# Substitutions in a nanobody against an Actinomycetes HIT domain protein

The starting design is a 115-residue nanobody for which modelling finds no reliable placement on its target, a HIT domain-containing protein from an Actinomycetes bacterium. Every structure and binding effect described here is calculated, and none has been measured.

Target: MPDECLFCKLVREGEHVGKTDGFVAIRDANPKAETHLLVLPERHVDTFRDVAAFPPHEAKRMLDFVAETARDAGLSDYRVVVNVGERAGQTIFHLHWHVLGGRVSGMPV

Starting nanobody: EVQLVESGGGLVQAGESLRLSCAASGSIASANFVGWYRQPPGKQREGVAAIYPFGILEYAESVKGRFAISKANAKNTVYLQMNSLRPEDTAVYYCKVTIGRARYWGQGTQVTVSS

Here is the predicted structure of the unmutated complex.
């Protein structure tokens, strides 16, 4: 197994619905809304606490890509959520942005 | 801190089965990675099987269809069912568990498969 992190594996081997330099968008395997996408860096960063690891231009590109991902999915209204830490509901420790649009079908992330 | 202890290894003939156990000293219900690795004689440690979040399983190509990983949360134990064993499966087998950001390894159990 080359990857211990599911999201590292999906960055390398998975189906992407969008990509930019250093970041990918994928579908959430367990969607909580009619549209539920994840935006994540290609390199492994554990949590939002660790965003200082990104140079300013990468941090900007990440934020722009989250918005672009929502736009490309046809969403005019949506939620952007980042869970930080186990007690806040983060179960996979690879930074990821939830993009949720349409009818929410259960507990939001 | 969680301690992991592997057991169930031994000497078997090719074609036979073994079930390895990895007993954890604490809860593994919240583990975000559970895996089995092996180190063949004279080679580097390699991944064998993994449980990722959401029940996603992965196996090394060489063991697909023969090995099955599982986790029993009530028993704090990880299993590796190894069927149709081959001499090339001979190795020290290690379990690994990640909980949050903490990573835990067992000490290993020897599996030897004779032809």
């Amino acid at each position: 197994m080359p990857d211990e992190c599911l999201f590292c594996k999906l960055v390398r081997e998975g189906e992407h619905v969008g990509k930019t330099d250093g970041f990918v968008a994928i579908r959430d395997a367990n969607p909580k809304a009619e549209t539920h996408l994840l935006v994540l860096p290609e390199r492994h960063v554990d949590t939002f606490r660790d965003v200082a690891a990104f140079p300013p231009h990468e941090a900007k590109r990440m934020l722009d890509f989250v918005a672009e991902t929502a736009r490309d999915a046809g969403l005019s209204d949506y939620r952007v959520v980042v869970n930080v830490g186990e007690r806040a509901g983060q179960t996979i420790f690879h930074l990821h942005w939830h993009v949720l649009g349409g009818r929410v079908s259960g507990m939001p992330v | 801190e969680v301690q992991l202890v592997e057991s169930g290894g031994g000497l078997v003939q090719a074609g036979e089965s073994l079930r390895l156990s990895c007993a954890a000293s604490g809860s593994i219900a919240s583990a975000n990675f559970v895996g089995w690795y092996r180190q063949p004689p004279g080679k580097q440690r390699e991944g064998v099987a993994a449980i990722y979040p959401f029940g996603i399983l992965e196996y090394a190509e060489s063991v697909k269809g023969r090995f099955a990983i599982s986790k029993a949360n009530a028993k704090n134990t990880v299993y590796l069912q190894m069927n149709s064993l081959r001499p090339e499966d001979t190795a020290v087998y290690y379990c690994k568990v990640t909980i949050g950001r903490a990573r835990y390894w067992g000490q290993g159990t020897q599996v030897t498969v004779s032809s």

Residues are numbered sequentially along each chain, without an antibody numbering scheme. Each round alters the template, meaning the best design so far, and is compared with it.

## Round 1: R101Y

What happens when Arg101 in the nanobody's CDR3 trades its positive charge for a tyrosine ring? With the template's pose uncertain, the arginine has no assignable partners. The result is a predicted loss, so the template stays. The variant is also poorly placed, leaving no contacts to explain the drop.

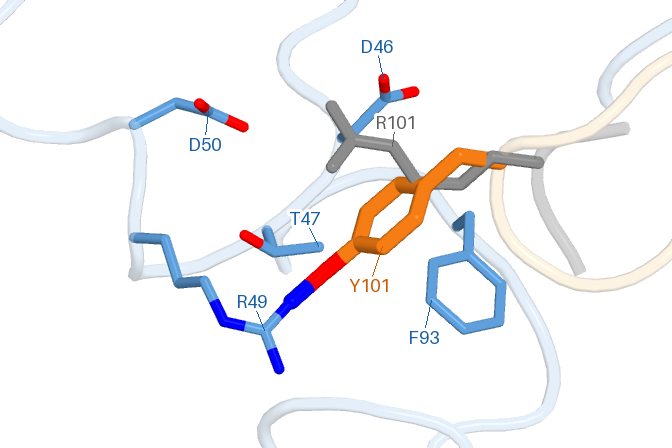
R101Y beside target Asp46, Arg49, Asp50 and Phe93, with the old side chain gray, the new one orange and target residues blue. Throughout, dashed lines are the polar contacts of just the one model drawn; the discussion ignores those that don't recur across predictions.

## Round 2: K96S/G100D

How does a more acidic CDR3 fare, with serine for Lys96 and aspartate for Gly100? Neither original residue has a known contact. The pair is predicted to be deleterious and is dropped. No firm pose appears, and the effects of charge and flexibility cannot be separated.

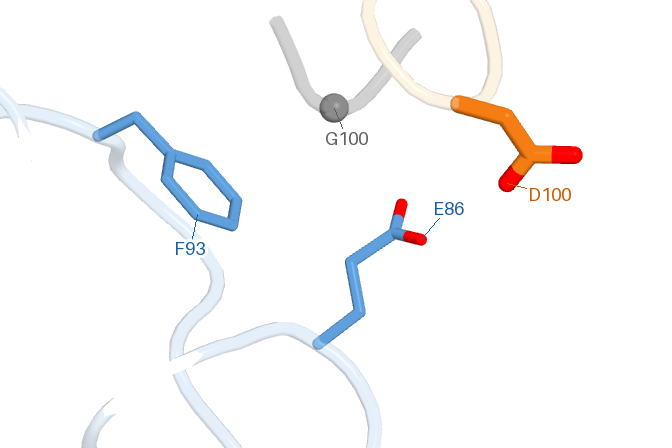
G100D with target Glu86 and Phe93.

## Round 3: F33R/A50R

What do arginines do in place of Phe33 in CDR1 and Ala50 in CDR2? These two nonpolar residues have no established partners. The variant ranks lower and is set aside. It adds two long, charged side chains, but its placement is too uncertain to show why it loses.

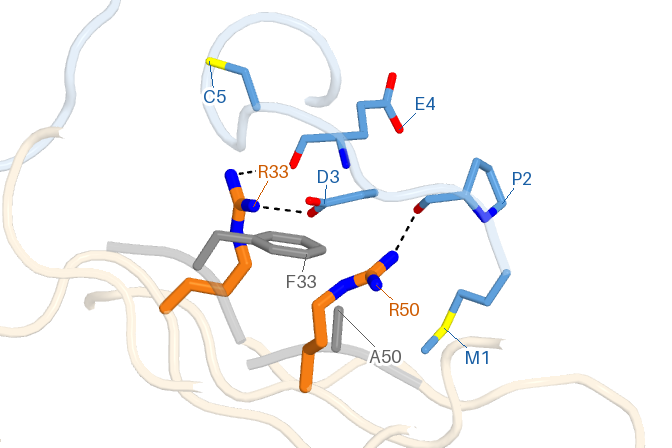
F33R/A50R with target Met1 through Cys5.

## Round 4: F33L/Y52N

What follows from exchanging the rings of Phe33 and CDR2's Tyr52 for leucine and asparagine? What either ring touches is unresolved. This design is expected to be a weaker binder, and the template is kept. Lost aromatic surface may matter, though no dependable pose supports that reading.

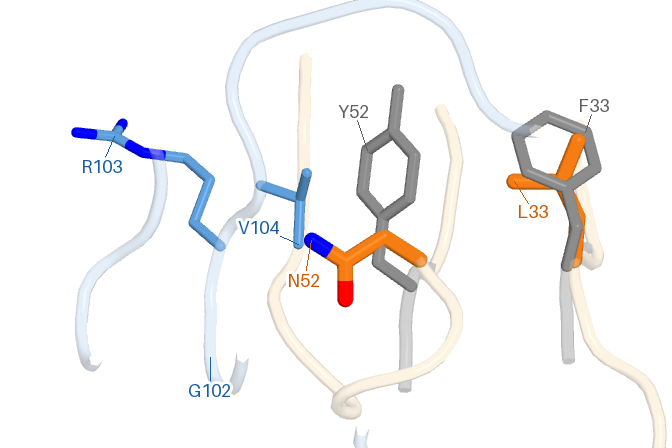
F33L/Y52N with target Gly102, Arg103 and Val104, the old binder laid onto the new pose.

## Round 5: F33Y/Y52M

And if Phe33 gains a hydroxyl while Tyr52 becomes a flexible methionine? Their original contacts remain unknown. The combination is computed to be unfavorable and is discarded. The complex is still ill defined, so neither substitution can be singled out.

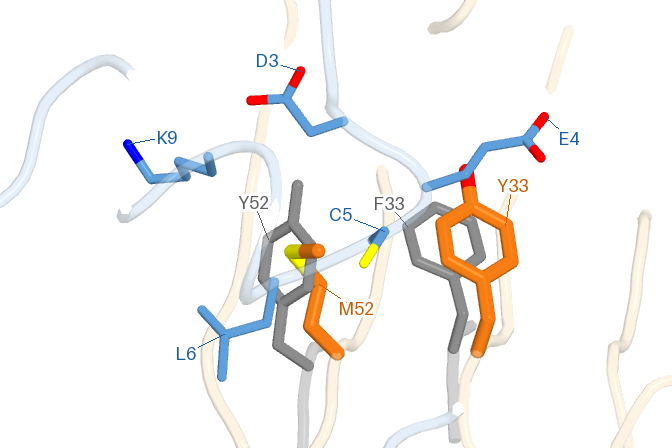
F33Y/Y52M with target Asp3 through Leu6 and Lys9.

## Round 6: F54T

How does a small, polar threonine compare with Phe54 in CDR2? The phenylalanine has no trustworthy position on the target. Threonine ranks lower, so Phe54 stays. The site may prefer a large hydrophobic group, but the variant offers no reliable contacts to confirm it.

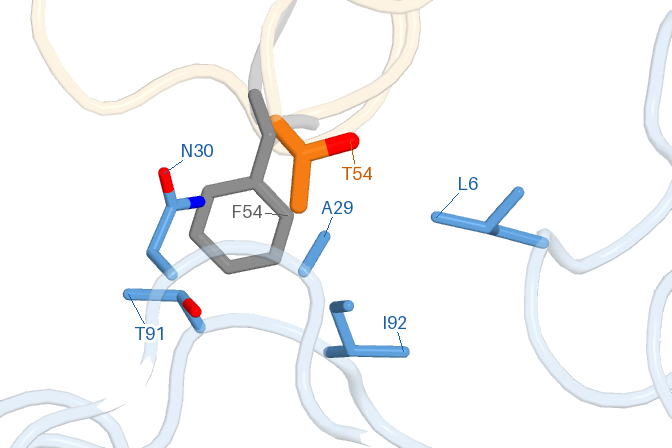
F54T with target Leu6, Ala29, Asn30, Thr91 and Ile92.

## Round 7: E58D/Y59S

What comes of shortening Glu58 to aspartate and Tyr59 to serine in CDR2? Neither has defined partners in the template. The pair is predicted to be roughly neutral and is not carried forward. Asp58 now lies against target Lys9 and forms a salt bridge with it, while Ser59 grazes target Pro2. These contacts bring no clear advantage.

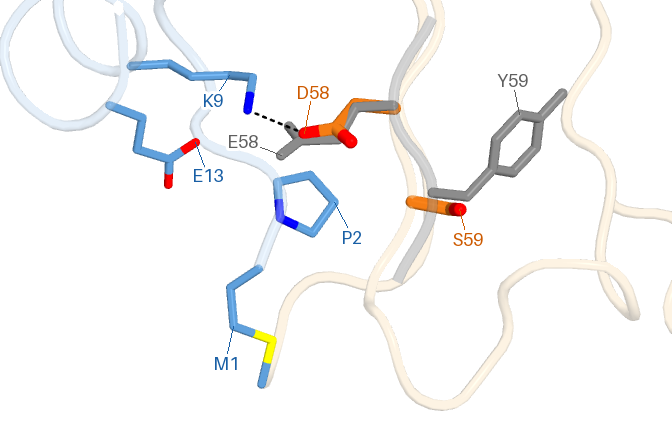
E58D/Y59S with target Met1, Pro2, Lys9 and Glu13.

## Round 8: G100S

What does serine alone do at Gly100 in CDR3? The glycine's surroundings are uncertain. A predicted loss leaves the template unchanged. The variant has no settled pose, but both replacements of Gly100 have appeared in losing designs, so the loop may need glycine's backbone freedom.

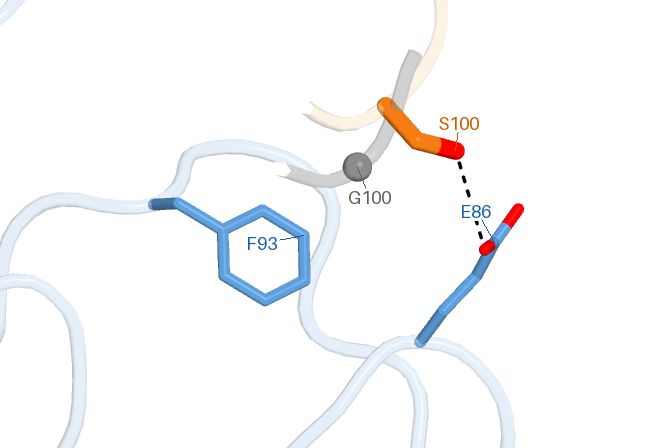
G100S with target Glu86 and Phe93.

## Round 9: Y52R/Y59E

How does CDR2 respond to arginine at Tyr52 and glutamate at Tyr59? Neither tyrosine can yet be matched to a target residue. The substitutions are predicted to be deleterious and are not kept. The variant also lacks a credible placement, so the cause stays open.

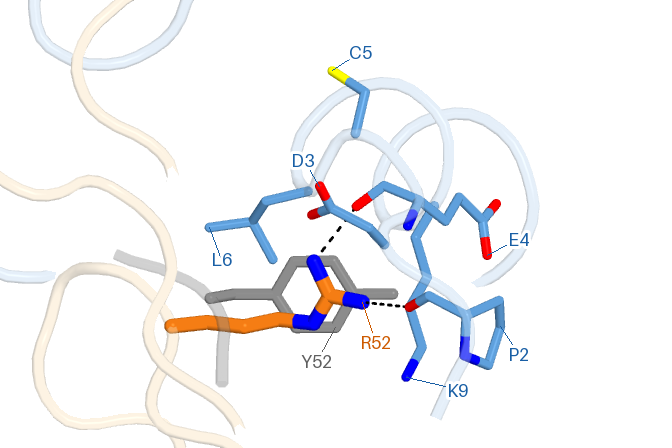
Y52R with target Pro2 through Leu6 and Lys9.

## Round 10: N32Q

What difference does one extra methylene make at Asn32 in CDR1? The asparagine has no identifiable partner. Glutamine gives a predicted gain, and this design becomes the template.

The nanobody now has a defined pose, in which Gln32 hydrogen bonds to the backbone of target Phe93. The longer side chain plausibly lets the amide reach this loop and help fix the nanobody's orientation.

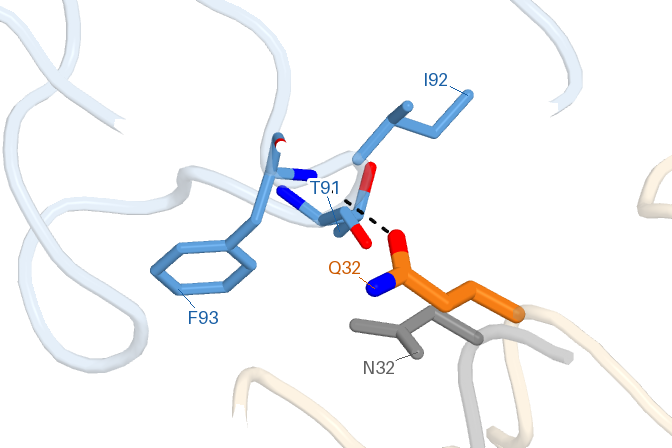
N32Q with target Thr91, Ile92 and Phe93.

## Round 11: E58F

What happens when phenylalanine replaces the nanobody's Glu58? The glutamate rests against target Met1 and forms a salt bridge with Lys9, but also sits near the like-charged Glu13. The substitution is computed to be unfavorable, so Glu58 remains.

Phe58 packs against target Pro2, without the salt bridge. Elsewhere, nanobody Tyr37 gains contact with target Met1 as Ala50 loses it, and Arg101 leaves target Phe93 and pairs with target Asp50. The new contacts apparently fail to repay those lost.

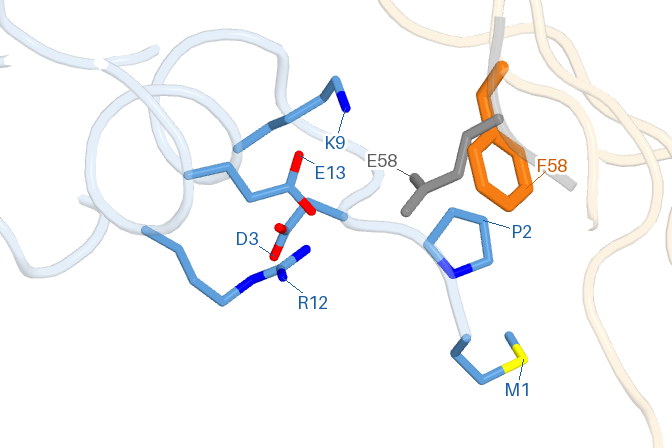
E58F with target Met1, Pro2, Asp3, Lys9, Arg12 and Glu13.

## Round 12: I56L/Y59R

How do leucine at Ile56 and arginine at Tyr59 affect CDR2? Ile56 only brushes target Leu6 and Lys9, and Tyr59 just reaches Met1. The variant ranks lower and is dropped.

Leu56 packs against target Lys9, but Arg59 finds no lasting partner, and nanobody Ala50 loses contact with target Met1. A looser hold on the target's N-terminus may explain the decline.

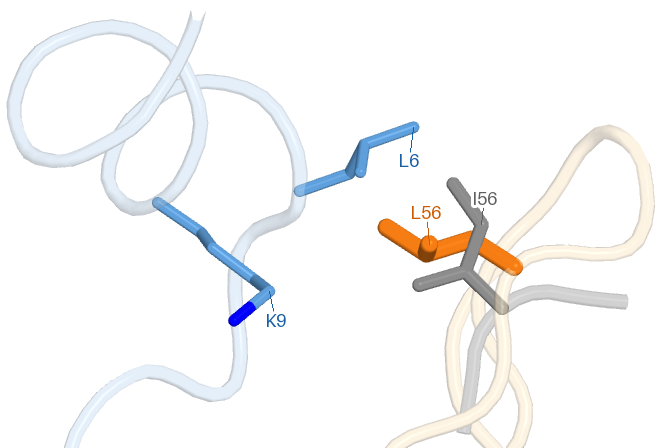
I56L with target Leu6 and Lys9.

## Round 13: Y52K/Y59E

What follows when Tyr52 becomes lysine and Tyr59 becomes glutamate? Tyr52 hydrogen bonds to the backbone of target Asp3 and packs along Asp3, Glu4, Cys5, Leu6 and Lys9, whereas Tyr59 skims Met1. The outcome is a large predicted loss, and the template stands.

The defined pose disappears. Lysine probably cannot replace the tyrosine's broad ring and hydroxyl, although Glu59 may contribute too.

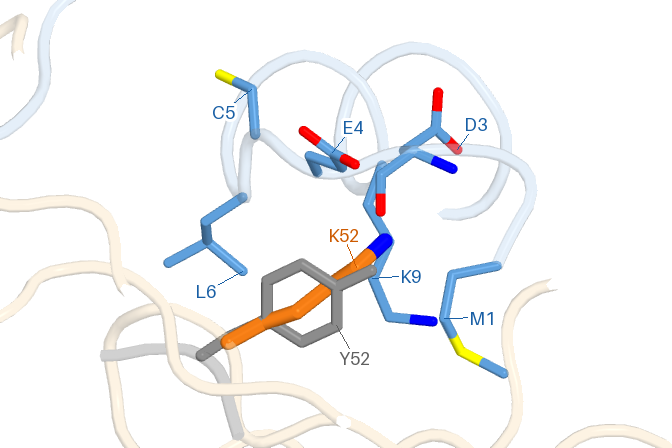
Y52K with target Met1, Asp3 through Leu6 and Lys9, the variant laid onto the earlier design's pose.

## Round 14: F54Y

What does adding a hydroxyl to the nanobody's Phe54 do? Its ring sits against target Leu6, Ala29 and Asn30. Tyrosine is predicted to be beneficial and enters the template.

Tyr54 keeps all three contacts and also reaches target Ile92. Together with the loss for threonine, this suggests a site that rewards a large ring covering more surface.

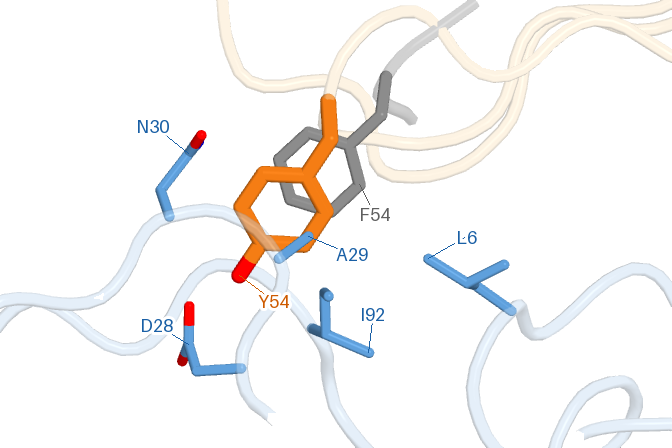
F54Y with target Leu6, Asp28, Ala29, Asn30 and Ile92.

## Round 15: Y54W/E58Y

How do tryptophan at Tyr54 and tyrosine at Glu58 fare together? Tyr54 touches target Leu6, Ala29, Asn30 and Ile92, while Glu58 contacts Met1 and pairs with Lys9, close to Glu13. The design is expected to be a stronger binder and becomes the template.

Trp54 leaves Asn30 and Ile92 for a largely hydrophobic pocket lined by target Leu6, Phe7, Leu10, Asp28, Ala29 and Leu38. Tyr58 meets target Pro2 and gives up the salt bridge, and nanobody Tyr37 gains contact with target Met1. Filling the pocket is a plausible reason for the gain, since a ring at position 58 lost on its own in round 11, but neither substitution is tested alone.

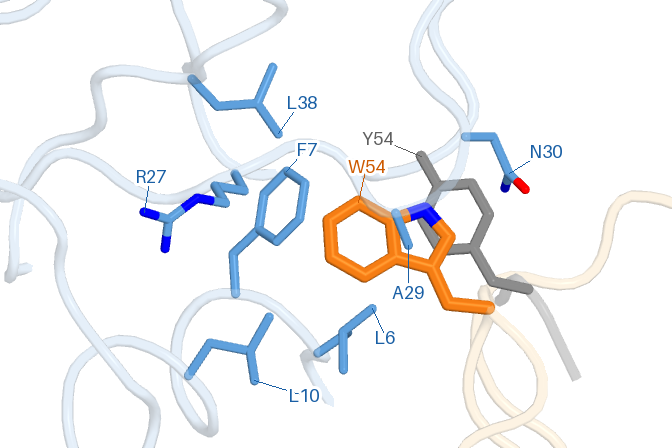
Y54W with target Leu6, Phe7, Leu10, Arg27, Ala29, Asn30 and Leu38.

## Round 16: V34L/A102R

What is the effect of leucine at Val34 in CDR1 and arginine at Ala102 in CDR3? Neither original residue touches the target consistently. The pair ranks higher and is adopted as the template.

Arg102 forms a salt bridge with target Glu86, and the backbone of nanobody Gly100 gains a hydrogen bond to the same glutamate. This may anchor CDR3. Leu34 makes no steady contact, but an indirect contribution cannot be excluded.

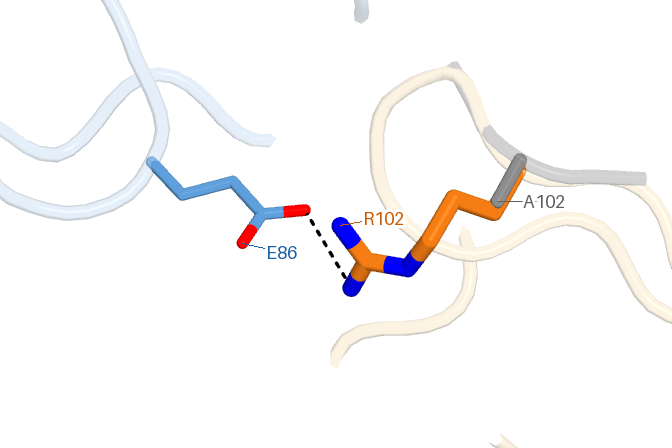
A102R with target Glu86.

## Round 17: Y52K/R103S

What happens when lysine at Tyr52 is paired with serine at CDR3's Arg103? Tyr52 still lies along target Asp3 through Leu6 and Lys9, hydrogen bonding to the Asp3 backbone, while Arg103 only grazes Glu4. The pair is computed to be strongly unfavorable, and the template is retained.

The pose is lost, as in round 13. Y52K is common to both rounds, making it the likely cause, though it is never tried alone.

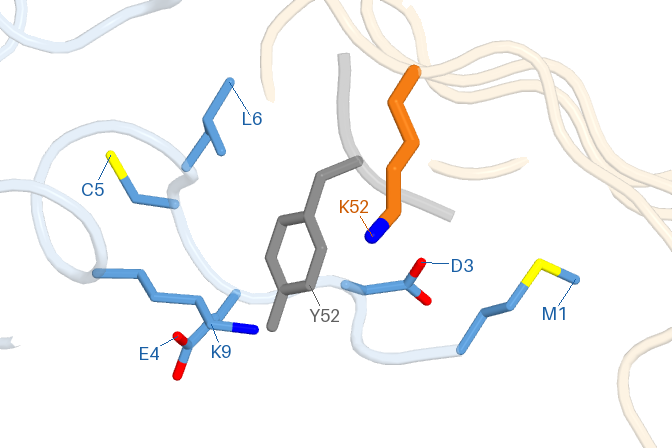
Y52K with target Met1, Asp3 through Leu6 and Lys9.

## The resulting design

The best design comes from round 16 and carries N32Q/V34L/F54W/E58Y/A102R. It ranks far higher than the start, and its interface is modelled with confidence.

Final nanobody: EVQLVESGGGLVQAGESLRLSCAASGSIASAQFLGWYRQPPGKQREGVAAIYPWGILYYAESVKGRFAISKANAKNTVYLQMNSLRPEDTAVYYCKVTIGRRRYWGQGTQVTVSS

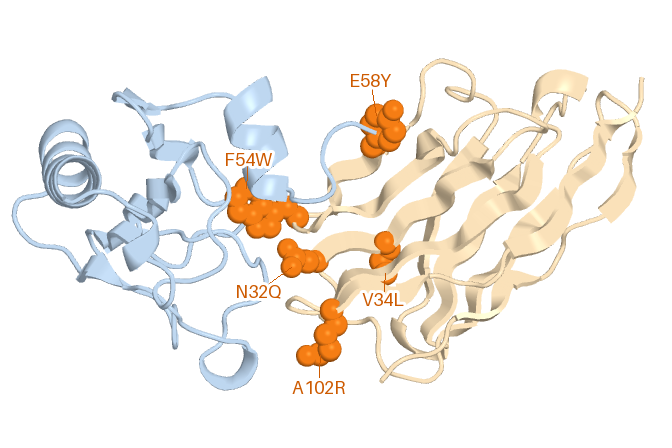
The whole final complex, with the target pale blue, the binder pale orange and side chains that differ from the start as orange spheres.

## What this target wants from a binder

The predictions favor an aromatic CDR2 against the target's N-terminal region. Nanobody Tyr52 supplies a ring and a backbone hydrogen bond along that stretch. Position 54 suits a large aromatic, with tryptophan occupying the pocket around target Leu6, Phe7, Leu10 and Leu38. Nanobody Phe33, Tyr37, Ala50 and Tyr58 gather around target Met1, while Pro53 and Ile56 cover Leu6.

Polar anchors complete the modelled interface. Position 32 favors glutamine, whose amide reaches the backbone of target Phe93. Nanobody Lys96, Arg101 and Arg102 supply positive charges to target Glu4, Asp46 and Glu86 respectively, although Arg101 also lies near the like-charged Arg49.

The predictions argue against replacing Tyr52, especially with lysine, and against shrinking position 54, giving Gly100 a side chain, removing Arg101's charge or installing phenylalanine alone at position 58. Designs that put a charge at positions 33, 50 or 59 also rank lower, though those substitutions always come with another.